User: The target is the flagellar export chaperone FliS from Aneurinibacillus: MTNLAAQQYKQNSVLTATPGEVTLQLYNGLVKFIKMAIASAEQGEIQAVNTNLIKSQDILRELLCTLNMEYPVAKDMAAMYEYMLERLIKANTTKEQAIMEEVLGYAEDFRNTWQQALKLMK

The starting binder is this antibody Fv: VH: QVQLVQSGAEVKKPGSSVKVSCKASGYTFTSNTISWVRQAPGQGLEWIGGILPLYEYTNYNAKFQGRVTITVDKSTTTAYMELSSLRSEDTAVYFCARLIYIDDNSAIDVWGQGTTVTVSS VL: DIQMTQSPSSLSASVGDRVTITCKASQSISDELAWYQQKPGKAPKFLIYAAGTLASGVPDRFSGSGSGTDFTLTISSLQPEDFATYFCQQDYIVPFTFGQGTKLEIK

Computed backbone of the complex, before any changes:
């Protein structure tokens, strides 16, 4: 039995409780809804901003629920998800596009990083 | 500006180990895979392995499994590749390189300057 | 492992010539192929990803095409600075593998 197979199993257990493709779909949705919120803010469509930011927050809550907190990397990820959630709640209250763009950057980083992890696992 | 700066050249005896460093700057270090690739004299490029710093997830080319360890230090944004039980055929230039995603595809977009490792018997 | 085979291993051409380099994968890799240029004593330079998309700052005399197993790099009008070795690489599945290289010498 090789170290590689055991190591990959261990890393999968640390990162999420769900299959890797489901997590990628959550990140894709998070990025999509934040982008739609920004576009809506630029058009003055306040109800659409609220709807898309609420959807973004719901995705972050789902991502939090999928973490395996036995591992230190999950703590760092949870702290970042909680920060992003707090920032999106504030953005929804204040309608500040700068906050939406800040969180979009983090969301894109998580999505792109997860895609790279999946590529390395193939 | 994205930059990968590697440690200096090494001359090693067979049976010893070498550890090459790769200091990254100009981007969010944890977000991109660092790959290690070598080029023996007169030969092509060979992927050794990679690490994704956020998760510290590694994958190695089976050819090097058991002799290579790739690690990161997030606080100094530095990646390391250690190759043990060196042989003369390990003489090569060793590169670190950043993998990026572009439109659902990937590529190595930035290469370090290379570190020459010479194993003389 | 996926084997990447380049043709030719070397070639000589004159400034202004059209040059074509091929790369064959031992199994389908969809469009997940990149091209790199390497000058002597230097690190490789990123040219093309996704088989045919030019990296930022790469001159439009470079082009790539192909999918599946057969891929081509073309330089439409060779310039003196194009003297280099060219490598293809699949990034479809680990271990990521490179072609053996094509050395382009300018007469």
């Amino acid at each position: 039995m090789t170290n590689l197979a055991a190591q990959q199993y261990k890393q999968n257990s640390v990162l999420t409780a769900t299959p890797g493709e489901v997590t990628l779909q959550l990140y894709n949705g998070l990025v999509k809804f934040i982008k739609m919120a920004i576009a809506s803010a630029e058009q003055g469509e306040i109800q659409a901003v609220n709807t898309n930011l609420i959807k973004s927050q719901d995705i972050l809550r789902e991502l939090l629920c999928t973490l395996n907190m036995e591992y230190p990397v999950a703590k760092d990820m949870a702290a970042m998800y909680e920060y992003m959630l707090e920032r999106l709640i504030k953005a929804n209250t204040t309608k500040e596009q700068a906050i939406m763009e800040e969180v979009l950057g983090y969301a894109e980083d998580f999505r792109n990083t997860w895609q790279q992890a999946l590529k390395l696992m193939k | 500006q994205v930059q990968l700066v590697q440690s200096g050249a090494e001359v090693k005896k067979p049976g010893s180990s070498v550890k090459v460093s790769c200091k990254a700057s100009g981007y969010t270090f944890t977000s991109n895979t660092i790959s290690w690739v070598r080029q023996a004299p007169g030969q092509g490029l060979e992927w050794i392995g990679g690490i994704l710093p956020l998760y510290e997830y590694t994958n190695y080319n089976a050819k090097f499994q058991g002799r290579v360890t790739i690690t990161v230090d997030k606080s100094t944004t530095t990646a390391y590749m250690e190759l043990s039980s060196l042989r003369s055929e390990d003489t090569a230039v060793y590169f670190c390189a950043r993998l990026i995603y572009i439109d659902d595809n990937s590529a190595i977009d930035v290469w370090g300057q290379g570190t020459t490792v010479t194993v003389s018997s | 492992d996926i084997q990447m085979t380049q043709s030719p291993s070397s070639l000589s051409a004159s400034v202004g010539d059209r040059v074509t380099i091929t790369c064959k994968a031992s199994q389908s890799i969809s469009d997940e192929l990149a091209w790199y240029q390497q000058k002597p004593g230097k690190a490789p330079k990123f040219l093309i990803y996704a088989a045919g998309t030019l990296a930022s700052g790469v001159p439009d005399r470079f082009s790539g095409s192909g999918s599946g197993t057969d891929f081509t790099l073309t330089i439409s009008s060779l310039q003196p600075e194009d003297f280099a070795t060219y490598f293809c690489q699949q990034d479809y599945i680990v271990p990521f593998t490179f072609g053996q290289g094509t050395k382009l010498e300018i007469k």

Where is the site?

Reply: It is mostly helical, spanning much of the target's C-terminal stretch from D109 to K122, plus Y27, V73 and M77. Every structure and binding outcome here is computed rather than measured. Numbering runs sequentially along each chain, following no antibody scheme.

User: Take heavy-chain Y101V, in CDR-H3. Does this mutant bind less or more avidly than the start?

Reply: The start has no reliable pose, so the tyrosine's contacts are unknown. Predicted binding is about equally avid, and the start remains the incumbent, the best design so far. The valine rests against target Q115 and Q116, without evident benefit.

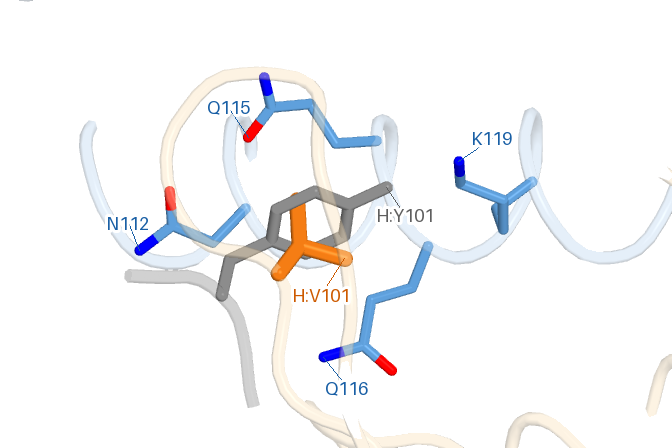
Heavy-chain Y101V, with the old side chain gray, the new one orange, and target N112, Q115, Q116 and K119 blue. Dashes in these pictures mark polar contacts in a single prediction; some don't hold up in repeat predictions, and the text doesn't count them.

User: True or false: light-chain E32D, in CDR-L1, strengthens binding.

Reply: The glutamate's partners are likewise unknown. False; predicted binding is essentially unchanged, and the incumbent stays. The aspartate grazes target K119, and keeping the negative charge may explain the indifference.

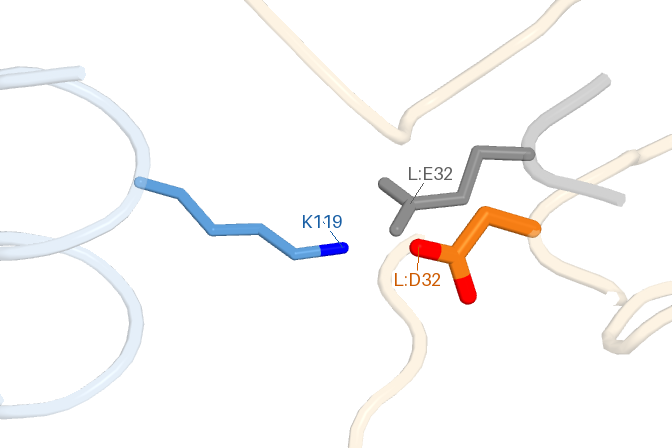
Light-chain E32D beside target K119.

User: Judge heavy-chain Y55S, in CDR-H2: does binding drop?

Reply: This tyrosine cannot be placed in the starting complex either. Yes, predicted binding drops. The mutant also lacks a dependable pose, so contacts cannot explain the loss.

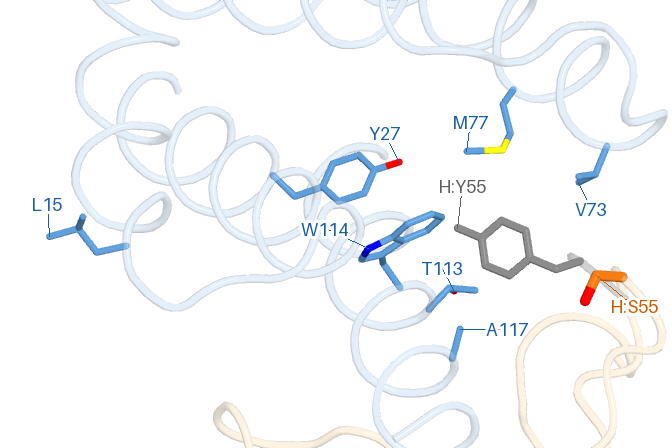
Heavy-chain Y55S with target L15, Y27, V73, M77, T113, W114 and A117.

User: With heavy-chain S31F, in CDR-H1, is binding tightened or loosened?

Reply: The serine has no assignable contacts. Tightened, by the look of the prediction, and this mutant becomes the incumbent. The phenylalanine lies against target D109, F110 and T113, while backbone hydrogen bonds link it to T113 and Q116. Its ring probably helps seat the loop by covering helix surface that serine cannot.

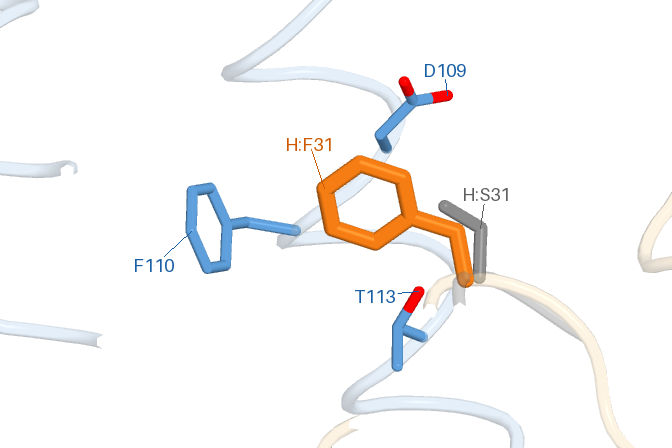
Heavy-chain S31F with target D109, F110 and T113.

User: Imagine adding only light-chain D91T, in CDR-L3. How does affinity compare?

Reply: The aspartate has a backbone hydrogen bond with target K119. Predicted affinity is higher, so the substitution joins the incumbent. Threonine keeps that bond, while heavy-chain S106 loses its own hydrogen bond to the same lysine. These contacts do not explain the gain, though a neutral side chain may be easier to bury.

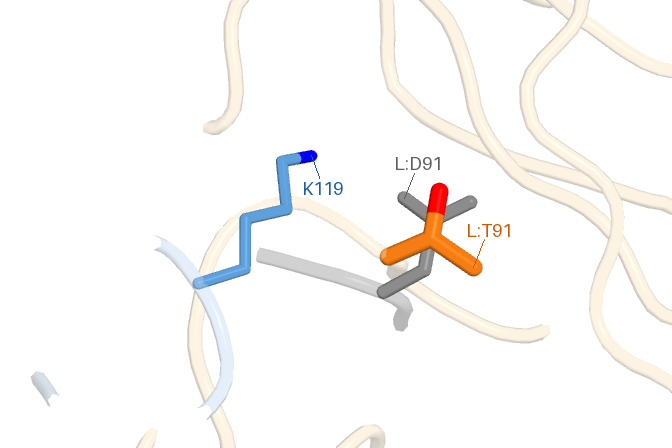
Light-chain D91T beside target K119.

User: Is binding impaired by heavy-chain Y55E?

Reply: In the incumbent, the tyrosine nestles among target M77, T113, W114 and A117. Yes, predicted binding is severely impaired. No reliable pose remains, plausibly because a charged carboxylate suits this largely nonpolar patch poorly.

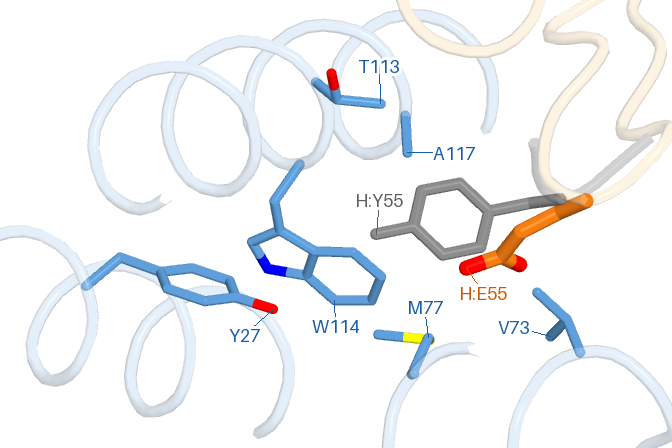
Heavy-chain Y55E laid onto the earlier design's pose, with target Y27, V73, M77, T113, W114 and A117.

User: Does heavy-chain Y55S, now made in this incumbent, bind less or more avidly?

Reply: It removes the same ring from target M77, T113, W114 and A117. Far less avidly, the prediction says. The binder cannot be placed with confidence, and serine is probably too small to cover the patch.

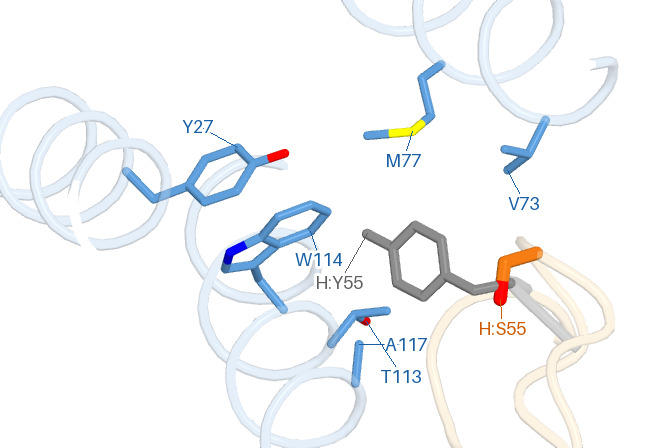
Heavy-chain Y55S with target Y27, V73, M77, T113, W114 and A117.

User: True or false: heavy-chain Y55L strengthens binding.

Reply: Here a nonpolar side chain replaces the tyrosine on that patch. False; predicted binding gets much weaker, again without a trustworthy pose. Hydrophobicity alone seems insufficient, so tyrosine's flat shape, reach or hydroxyl may matter.

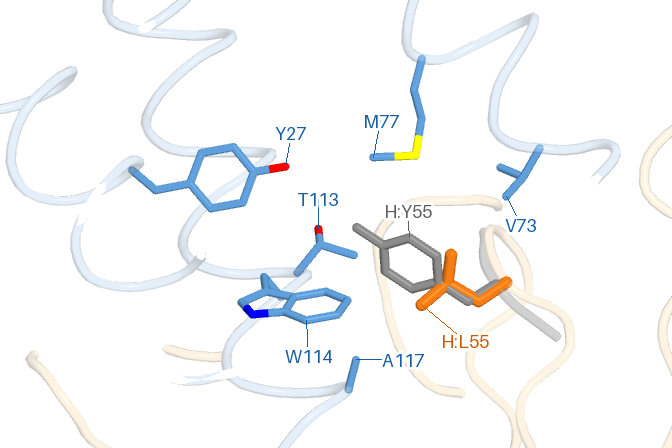
Heavy-chain Y55L laid onto the earlier design's pose, with target Y27, V73, M77, T113, W114 and A117.

User: Judge light-chain F96L, in CDR-L3: does binding drop?

Reply: The phenylalanine leans on target K119. Yes, predicted binding drops. Leucine makes no consistent target contact, although heavy-chain F31 gains packing against target F110. The smaller side chain probably falls short of the lysine.

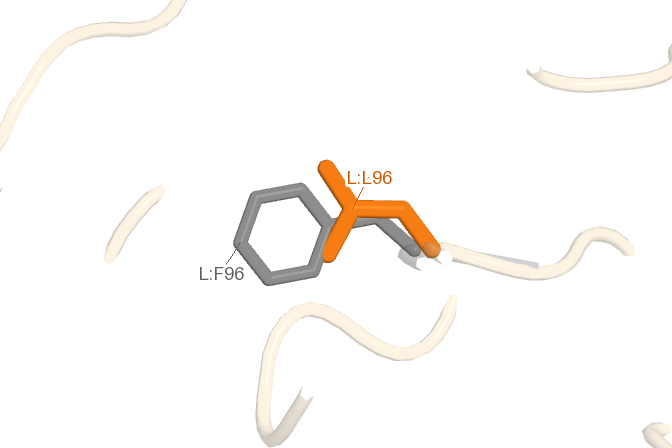
Light-chain F96L, with the old binder laid onto the new pose and no target residue close enough to draw.

User: With heavy-chain S106G, in CDR-H3, is binding tightened or loosened?

Reply: The serine just brushes target K119. Loosened, as modelled. Glycine has no lasting contact, and heavy-chain F31 loses its packing on target T113, though heavy-chain Y101 now meets target K119. Removing the side chain may leave a gap or make the loop too flexible.

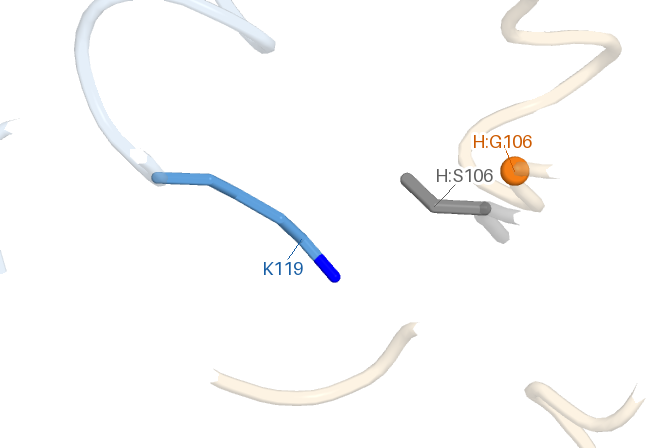
Heavy-chain S106G beside target K119.

User: Suppose the only difference from the incumbent is heavy-chain T30N, in CDR-H1. How does affinity compare?

Reply: The threonine skims target T113. Predicted affinity is comparable, so the incumbent stays. Asparagine touches that residue just as lightly, and heavy-chain L54 loses contact with target V73. Neither contact appears to contribute much.

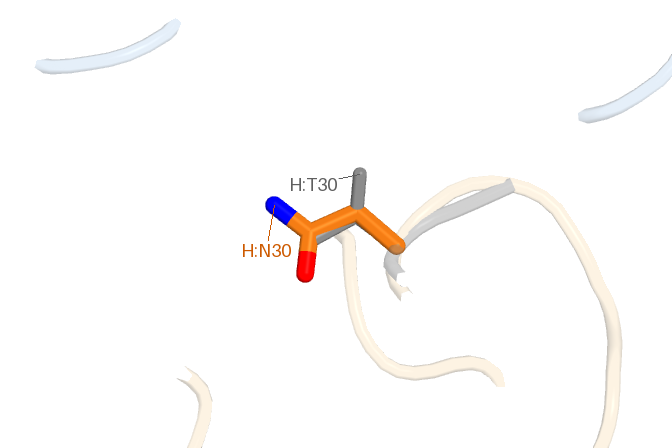
Heavy-chain T30N, with the old binder laid onto the new pose and no target residue near enough to draw.

User: Is binding impaired by heavy-chain S106F?

Reply: The serine offers only its glancing contact with target K119. Not at all; predicted binding is enhanced, and this mutant becomes the incumbent. Phenylalanine presses against target Q116 and K119, while heavy-chain L54 leaves target V73. With glycine below serine and phenylalanine above it, the position seems to reward filling the space beside those two long polar side chains.

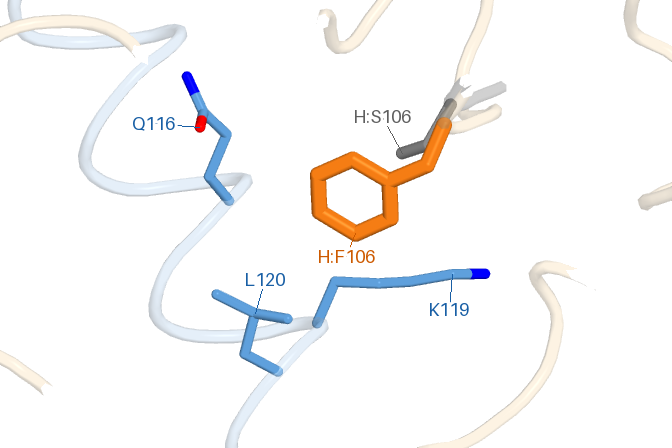
Heavy-chain S106F, with the old binder laid onto the new pose, beside target Q116, K119 and L120.

User: Does heavy-chain L52Y, in CDR-H2, bind less or more avidly?

Reply: The leucine sits against target T113, Q116 and A117. Much less avidly, by prediction. No credible pose survives, which suggests that the larger ring does not fit so close to the helix.

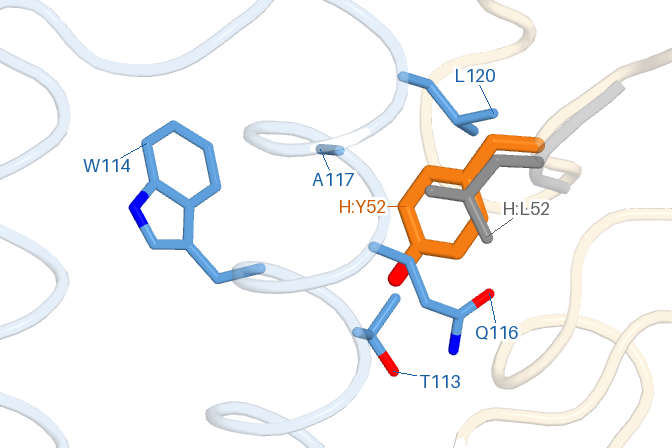
Heavy-chain L52Y laid onto the earlier design's pose, with target T113, W114, Q116, A117 and L120.

User: True or false: light-chain I93Q, in CDR-L3, strengthens binding.

Reply: The isoleucine rests on target K122. False; predicted binding is essentially unchanged, and the incumbent stays. Glutamine finds no steady partner, so contact with this terminal lysine looks dispensable.

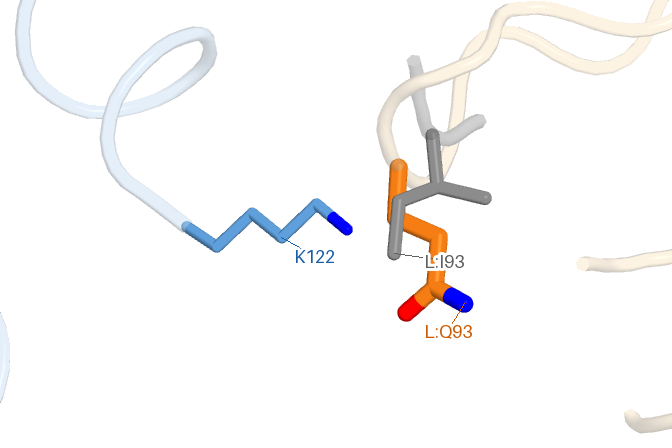
Light-chain I93Q beside target K122.

User: Judge heavy-chain Y55W: does binding drop?

Reply: The tyrosine still meets target M77, T113, W114 and A117. Yes, predicted binding drops. Tryptophan keeps those partners and adds target L15 and V73, so the contacts alone do not explain it. An aromatic ring seems to preserve the pose where glutamate, serine and leucine do not, but the bulkier one may fit less comfortably.

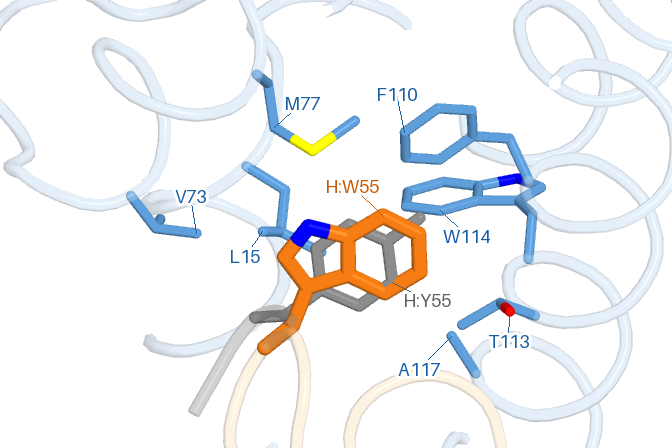
Heavy-chain Y55W with target L15, V73, M77, F110, T113, W114 and A117.

User: Which design ranks highest overall?

Reply: The one carrying heavy-chain S31F + heavy-chain S106F + light-chain D91T. Its predicted binding is far better than the start's, with moderate confidence in the interface.

Its sequence is: VH: QVQLVQSGAEVKKPGSSVKVSCKASGYTFTFNTISWVRQAPGQGLEWIGGILPLYEYTNYNAKFQGRVTITVDKSTTTAYMELSSLRSEDTAVYFCARLIYIDDNFAIDVWGQGTTVTVSS VL: DIQMTQSPSSLSASVGDRVTITCKASQSISDELAWYQQKPGKAPKFLIYAAGTLASGVPDRFSGSGSGTDFTLTISSLQPEDFATYFCQQTYIVPFTFGQGTKLEIK

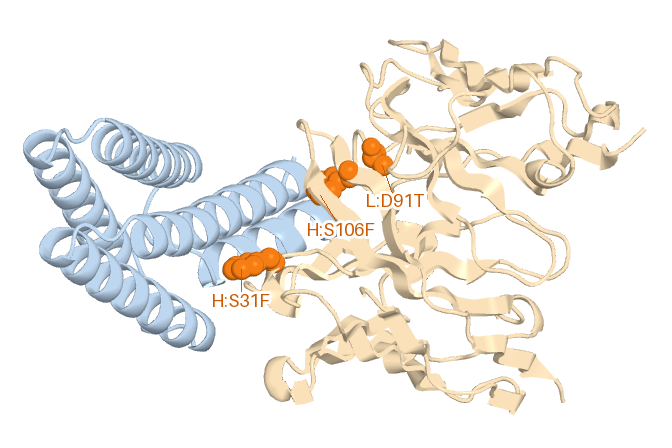
The whole final complex, with the target pale blue, the binder pale orange and side chains that differ from the start as orange spheres.

User: What does this target want from a binder?

Reply: The predictions favor well-fitted aromatic and nonpolar side chains along its C-terminal helix. Heavy-chain F31 covers target D109, F110 and T113, heavy-chain Y55 occupies the patch around target M77 and W114, and heavy-chain F106 meets target Q116 and K119. Heavy-chain L52 fits close against the helix. Around target K119, the favored light-chain residues are aromatic F96 and neutral T91, with E32 forming a salt bridge and aspartate tolerated in its place.

In the model, heavy-chain T33 also hydrogen-bonds to target Q116, and heavy-chain Y57 and light-chain V94 cover target L120, though no mutant tests them. Heavy-chain positions 30 and 101 and light-chain position 93 each tolerate the one substitution tried.

The predictions disfavor replacing heavy-chain Y55, even with tryptophan, putting tyrosine at heavy-chain 52 or glycine at heavy-chain 106, and trimming light-chain F96 to leucine.